A binder for this site must pair with exposed acidic side chains while also covering the nonpolar surface beside them. The site, a patch of helices and loops, belongs to a carrier domain-containing protein from Streptomyces, and the binder is a nanobody.

Target sequence: MTMTTTQLEQQILDHLREQYAAPPESTPETTFEALEYDSLVVVELSLSLGKMYAVELEDAEIKEAGSAAGLAALLLAKGVTGVTG

Starting nanobody: EVQLVESGGGLVQAGESLRLSCAASGSTSDIRRYGWYRQPPGKQREGVAAILVDGIPIYAESVKGRFAISKANAKNTVYLQMNSLRPEDTAVYYCKVMKRYGLYWGQGTQVTVSS

This is the structural model for those sequences.
């Protein structure tokens, strides 16, 4: 089953809320800077998201993506999921 | 509603070791991640090591092989063993926890490494 862009964004945001203290008012556009994520969290995200979506992710790509919305765009560009709309 | 108390900092010579402790109290059962951070003089705070609830440790490249993070679940305490200390390790070291919807910092402990 393929996920829409919005569903992928929400899935990533839920991961940040559950594991990395993203507050309930956060949105897919909330930046990692605003969440106060540091280089350790960036490394952790490259590993966890790489495992979750079966892709190779570089720390620099996570940092450049900068938010759940940016990560969703990155994953789509790597062919991780389909968009139905 | 999580309180963090760091201890174990001090002044040491290059090449020596220190062990930092961070005791967590309050609502600790849902902590997802413990981390150690440091702020060198005149620089931004940087990550040093983290340990997830499943016990997997992650390290900054600058400390790999020299520092070891561990936790004692029964005591809600996380440790940082710092071996082969260098003057550039001089910093205030902070404990940080992440839990669902909550992020908490300790007050910090000074580590000074003289040459």

All structures and binding effects here are computed estimates that await experimental testing. Numbering runs sequentially along each chain rather than following an antibody scheme.

Initially, the binder's Arg32 and Arg33 in CDR1 form salt bridges with target Glu18 and Glu44, respectively, and its framework Tyr37 hydrogen-bonds to target Asp38. CDR2 meets the helix carrying Glu44, while CDR3 lies along the target from Arg17 to Pro24. Mutations are always in the binder, and each mutant is built from and compared with the best design so far, the incumbent.

In CDR3, Met98 rests against target Tyr20 and Ala21, and Arg100 forms a salt bridge with target Glu18. Would you expect Met98Ile+Arg100Lys to destabilise the complex?

Result: Yes, the complex is predicted to be greatly destabilised. No reliable binding geometry emerges, so contacts cannot explain the loss, and neither mutation can be singled out.

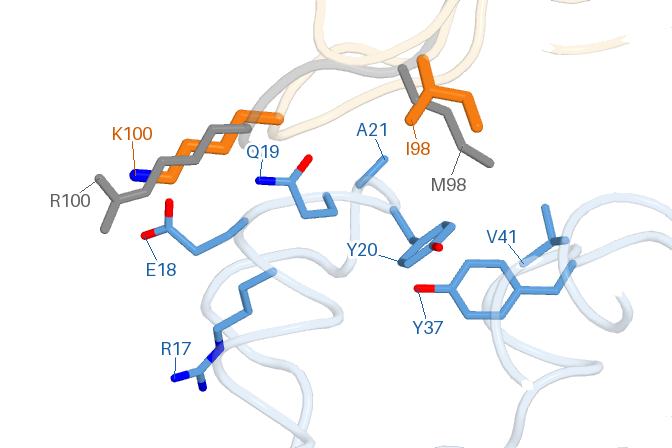
Met98Ile+Arg100Lys is shown with old side chains gray, new ones orange and target residues, including Glu18, Tyr20 and Ala21, blue. Each close-up shows one of several predicted models, with close polar atoms joined by dashes; a bond that most other predictions lack is treated as absent in the text.

Tyr59 in CDR2 grazes target Leu40, while Arg100 pairs with target Glu18. Relative to the incumbent, is Tyr59Asp+Arg100Lys a tighter or a looser binder?

Result: Much looser, by prediction, again without a trustworthy pose. Suspicion falls on the shared Arg100Lys, though it is not tested alone.

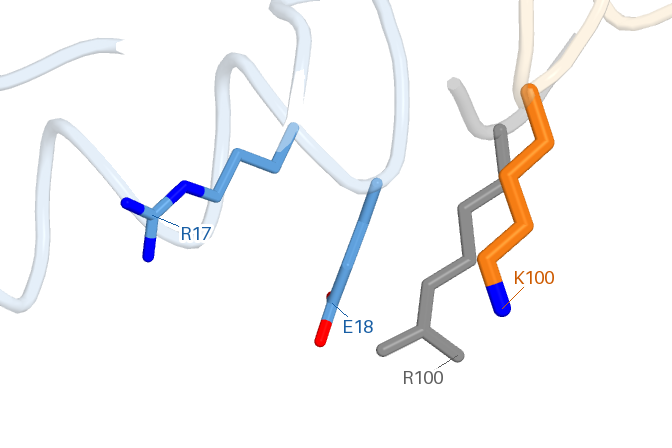
Arg100Lys appears beside target Arg17 and Glu18.

Arg100Tyr puts a neutral aromatic ring in place of that same partner of target Glu18. How does it affect recognition of the target?

Result: Predicted recognition suffers badly, and the starting design remains the incumbent. The mutant cannot be placed with confidence. A bulky ring may fit poorly here, but this mutant does not separate shape from charge.

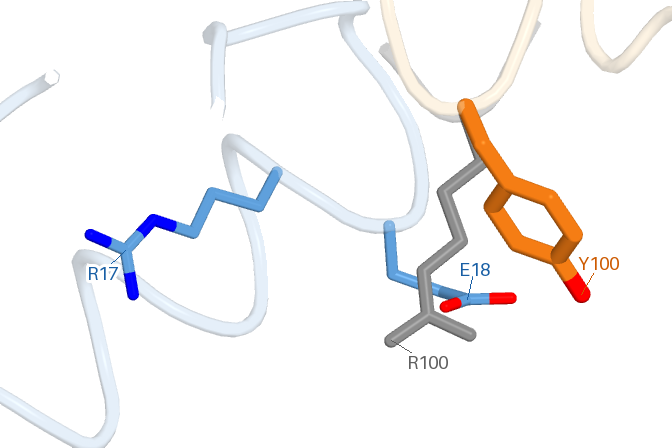
Arg100Tyr is laid onto the earlier design's pose, near target Arg17 and Glu18.

Ile58 in CDR2 sits against target Val43 and Glu44, and Lys99 in CDR3 brushes target Ala21. Would Ile58Val+Lys99Val disrupt binding?

Result: No, it enhances predicted binding, and both mutations are kept. Val58 retains the old contacts and adds target Leu40, while Val99 makes only glancing contact. Binder Leu52 now meets target Tyr20, and binder Tyr101 gains a backbone-to-backbone hydrogen bond with target Arg17. The smaller side chains may let the loops settle closer, though their separate shares are unknown.

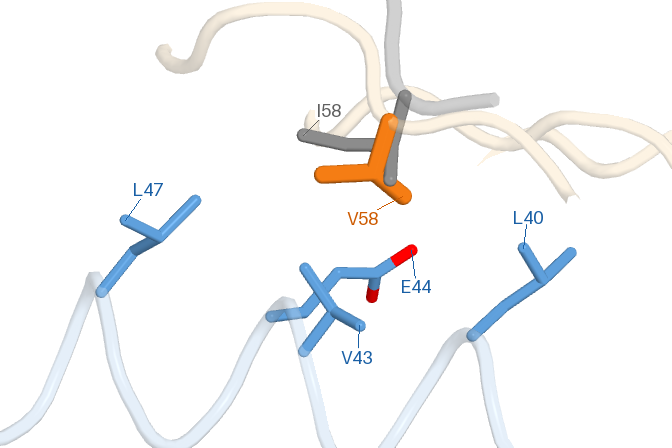
Ile58Val is shown with target Leu40, Val43, Glu44 and Leu47.

Val53 in CDR2 has no lasting contact with the target. How would you evaluate the effect of Val53Ser on affinity?

Result: Computed affinity increases, making this the incumbent. Ser53 also lacks a steady partner, but binder Arg32 gains a hydrogen bond to the backbone of target Glu18. The benefit is presumably indirect, perhaps a shift in how the loops sit.

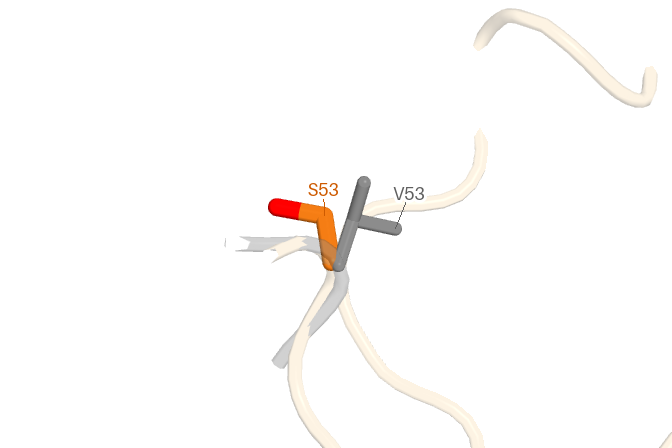
Val53Ser is shown with no target residue close enough to draw.

Arg32 holds target Glu18 by a salt bridge and a hydrogen bond and touches Gln19. Val58 covers target Leu40, Val43 and Glu44, and Gly102 in CDR3 skims target Ala21. If your budget covers only improved binders, does Arg32His+Val58Ile+Gly102His qualify?

Result: It doesn't; predicted binding falls sharply. His32 keeps only target Gln19, Ile58 trades target Leu40 for Leu47, and His102 stays peripheral. A new salt bridge from binder Lys96 to target Asp38 does not compensate. Histidine, shorter and mostly neutral, is plausibly a poor substitute for arginine, but the other mutations may contribute.

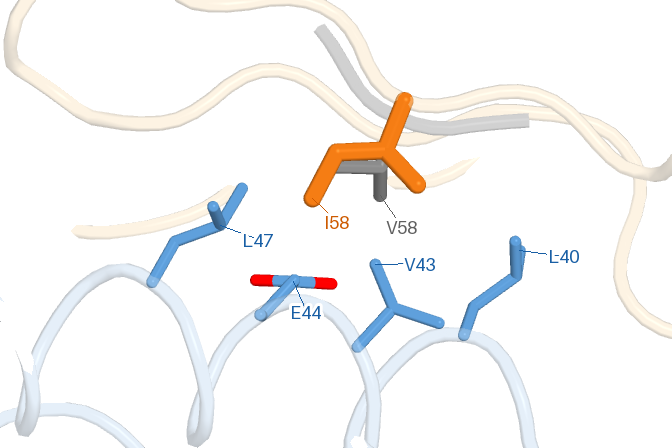
Val58Ile appears with target Leu40, Val43, Glu44 and Leu47.

Would you expect Arg32Gln alone, which replaces the arginine lying against target Glu18 and Gln19, to destabilise the complex?

Result: Yes, severe destabilisation is predicted. Gln32 still touches target Gln19 but loses its hold on Glu18. A neutral amide can donate hydrogen bonds but cannot form a salt bridge, so this single mutation points to the arginine–glutamate pair as an anchor.

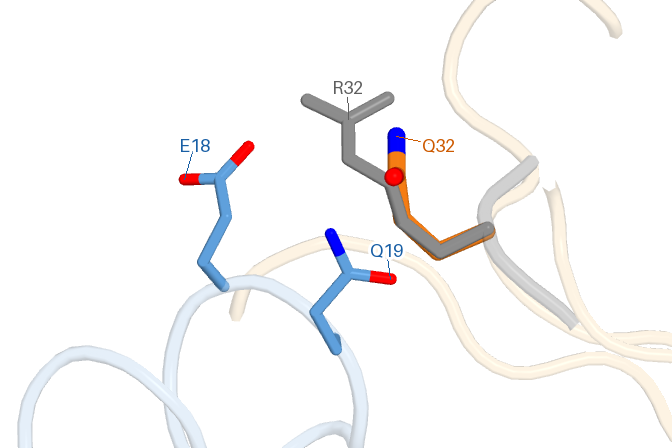
Arg32Gln is drawn beside target Glu18 and Gln19.

Leu52 in CDR2 leans on target Tyr20, Arg100 pairs with target Glu18, and Leu103 in CDR3 contacts target Ala21. Is Leu52Thr+Arg100Pro+Leu103Ala tighter or looser than the incumbent?

Result: It is predicted to be tighter, and all three mutations carry forward. Pro100 rests on target Glu18 without a salt bridge, while Thr52 and Ala103 scarcely reach the target. Binder Arg32 loses its hydrogen bond to the target backbone, and binder Tyr101 leaves target Pro23. These losses do not explain the gain. Proline may stiffen CDR3 in a useful shape; in any case, position 100 need not be charged in this combination.

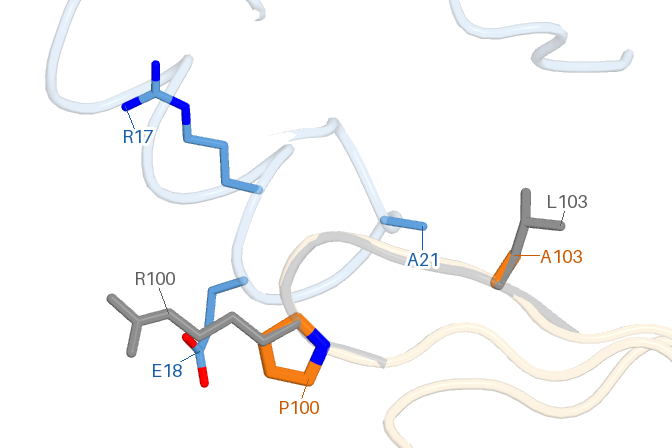
Arg100Pro+Leu103Ala is shown near target Arg17, Glu18 and Ala21.

Arg33 lies against target Tyr20 and bridges to Glu44, while Tyr59 and Gly102 only graze target Leu40 and Ala21, respectively. What does Arg33Phe+Tyr59Glu+Gly102Ile do to recognition?

Result: Modelled recognition suffers greatly. Phe33 contacts target Tyr20, Val41 and Glu44, and binder Ala50 meets target Leu40, but the salt bridge is gone and neither Glu59 nor Ile102 makes steady contact. Extra nonpolar packing may not repay the lost charge pair, although the cause is not isolated.

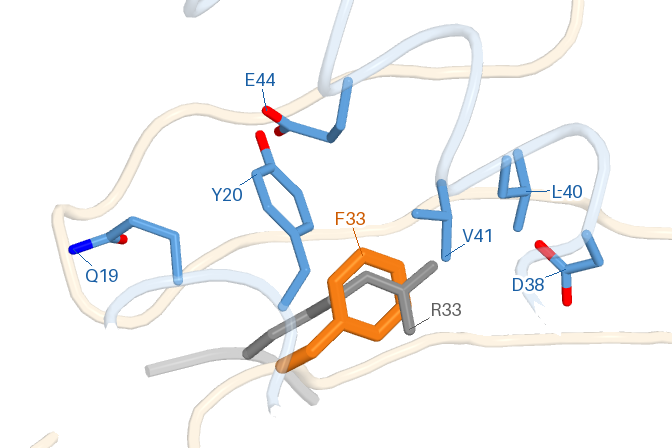
Arg33Phe appears among target residues including Tyr20, Val41 and Glu44.

Met98 still lies over target Tyr20 and Ala21. Would Met98Tyr disrupt binding?

Result: Yes, predicted binding weakens. Tyr98 keeps both contacts and adds target Val41, so touching more residues is no guarantee of improvement. Flexible methionine probably follows this surface better than a rigid ring.

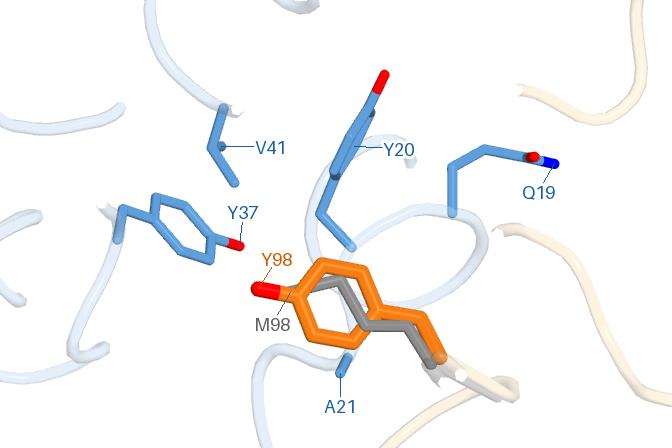
Met98Tyr is shown with target residues including Tyr20, Ala21 and Val41.

Tyr34 in CDR1 makes no persistent target contact. What effect does Tyr34Trp have on affinity?

Result: There is no discernible effect on computed affinity, and the incumbent stays. Trp34 does not engage the target either, which likely explains why the aromatic exchange is tolerated.

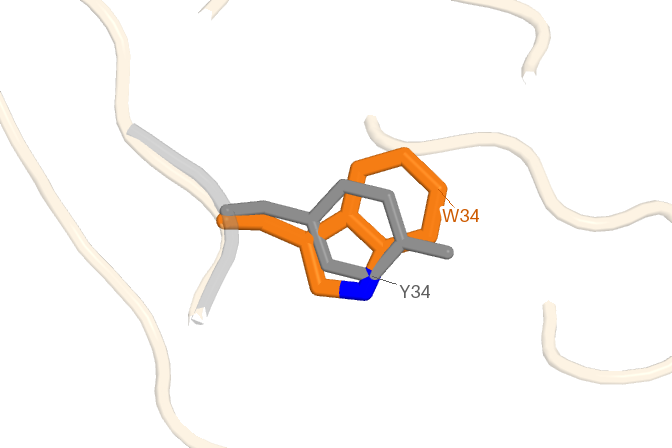
Tyr34Trp appears with no target residue near enough to show.

Arg33 contacts target Tyr20 and pairs with Glu44. With funds only for mutants that improve binding, does Arg33Lys qualify?

Result: It doesn't; expected binding drops steeply. Lys33 keeps the same partners and even the salt bridge, so the contacts alone offer no explanation. Arginine's flat guanidinium group may sit against tyrosine and engage a carboxylate better than lysine's compact ammonium group.

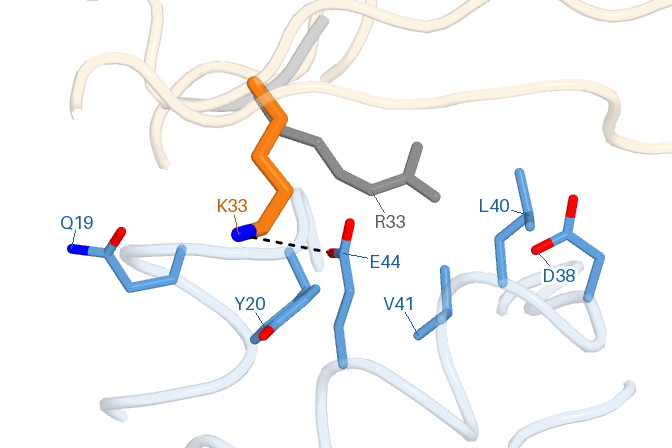
Arg33Lys is drawn with target residues including Tyr20 and Glu44.

Thr52 lightly touches target Tyr20 and Glu44. Tyr101 rests on target Arg17 and Pro24, its backbone hydrogen-bonded to that of Arg17. Would you expect Thr52Lys+Tyr101Ile to destabilise the complex?

Result: Yes, the complex is predicted to be less stable. Lys52 gains packing and a hydrogen bond with target Tyr20, and Ile101 preserves the tyrosine's contacts, leaving the cause unclear. Isoleucine may cover the surface less well, or lysine may pay a price for shedding water.

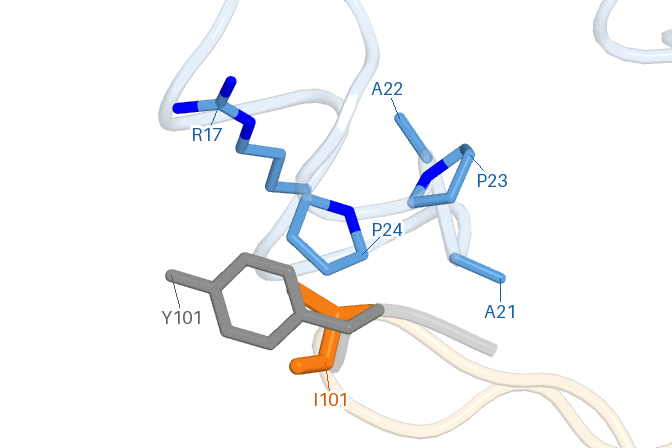
Tyr101Ile is shown near target Arg17 and the stretch from Ala21 to Pro24.

Arg32 bridges to target Glu18 and touches Gln19, Tyr59 brushes target Leu40, and Pro100 sits on target Glu18. Does Arg32Asn+Tyr59Phe+Pro100Trp bind more tightly or more loosely than the incumbent?

Result: Far more loosely, according to the prediction. Asn32 keeps target Gln19 and hydrogen-bonds to the Glu18 backbone, but forms no salt bridge. Phe59 and Trp100 retain their predecessors' contacts. The missing charge pair is a likely cause, and replacing proline with a large ring may add to it.

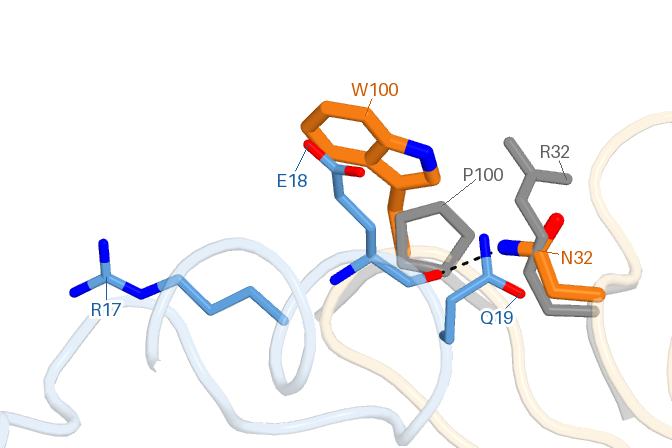
Arg32Asn+Pro100Trp appears beside target Arg17, Glu18 and Gln19.

Gly55 in CDR2 has no regular partner on the target. Can you work out how Gly55Asp affects recognition?

Result: Predicted recognition looks essentially the same, and the mutation is not kept. Asp55 makes no steady contact either, so its charge is probably too remote from the acidic patch to matter.

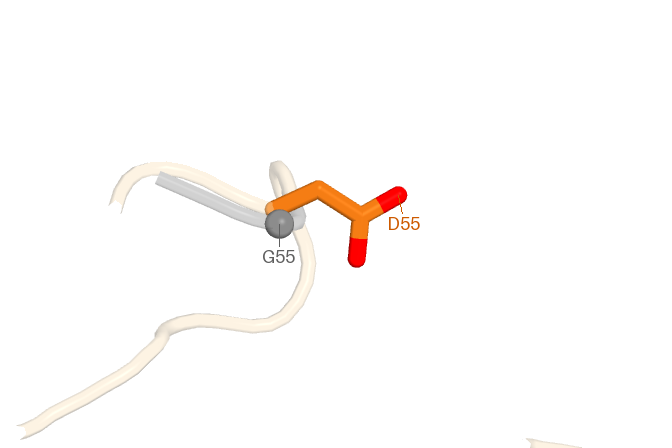
Gly55Asp is shown without target residues, none being close enough.

Arg32 engages target Glu18 and Gln19, and Pro100 also meets target Glu18. Would Arg32Lys+Pro100Phe disrupt binding?

Result: Yes, modelled binding is heavily disrupted. Lys32 moves to target Ala21, Phe100 to target Arg17 and Pro24, and binder Tyr101 regains target Pro23. Both mutated positions thus leave Glu18. Positive charge alone may be insufficient at position 32, though the phenylalanine could also drive the rearrangement.

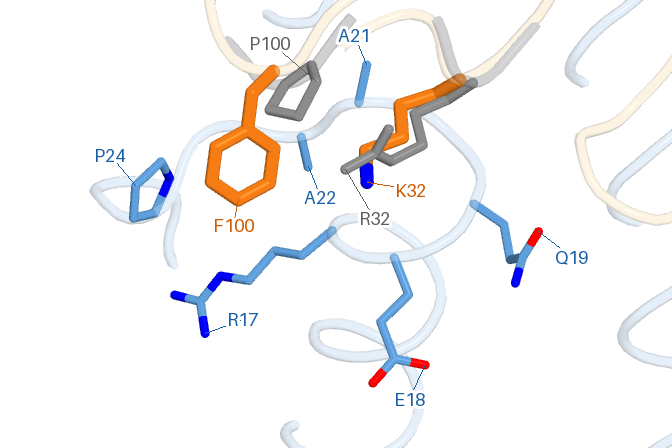
Arg32Lys+Pro100Phe is shown near target Arg17, Glu18, Ala21 and Pro24, with the old binder laid onto the new pose.

The best design overall is Leu52Thr+Val53Ser+Ile58Val+Lys99Val+Arg100Pro+Leu103Ala, predicted to bind far better than the start through a confidently modelled interface.

Final nanobody: EVQLVESGGGLVQAGESLRLSCAASGSTSDIRRYGWYRQPPGKQREGVAAITSDGIPVYAESVKGRFAISKANAKNTVYLQMNSLRPEDTAVYYCKVMVPYGAYWGQGTQVTVSS

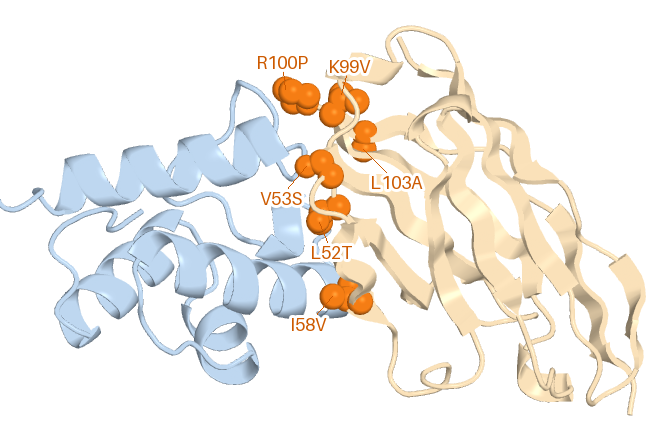
The final complex shows the target in pale blue and the binder in pale orange, with side chains that differ from the start as orange spheres.

The predictions favor arginines at binder positions 32 and 33, paired with target Glu18 and Glu44. Around them, they favor flexible Met98 over target Tyr20 and Ala21, and designs with compact, nonpolar Val58 against target Leu40, Val43 and Glu44. Binder Tyr101 supplies packing on target Arg17 and Pro24 plus a backbone hydrogen bond. Binder Tyr37 hydrogen-bonds to target Asp38, although no mutant tests its importance.

Serine is favored at binder position 53, while Val58 with Val99, and Pro100 with Thr52 and Ala103, are supported only as groups. The predictions argue against replacing either CDR1 arginine, even with lysine, and against aromatic rings at binder positions 98 and 100. On this target, they reward well-placed charge pairs and a compact fit over added bulk.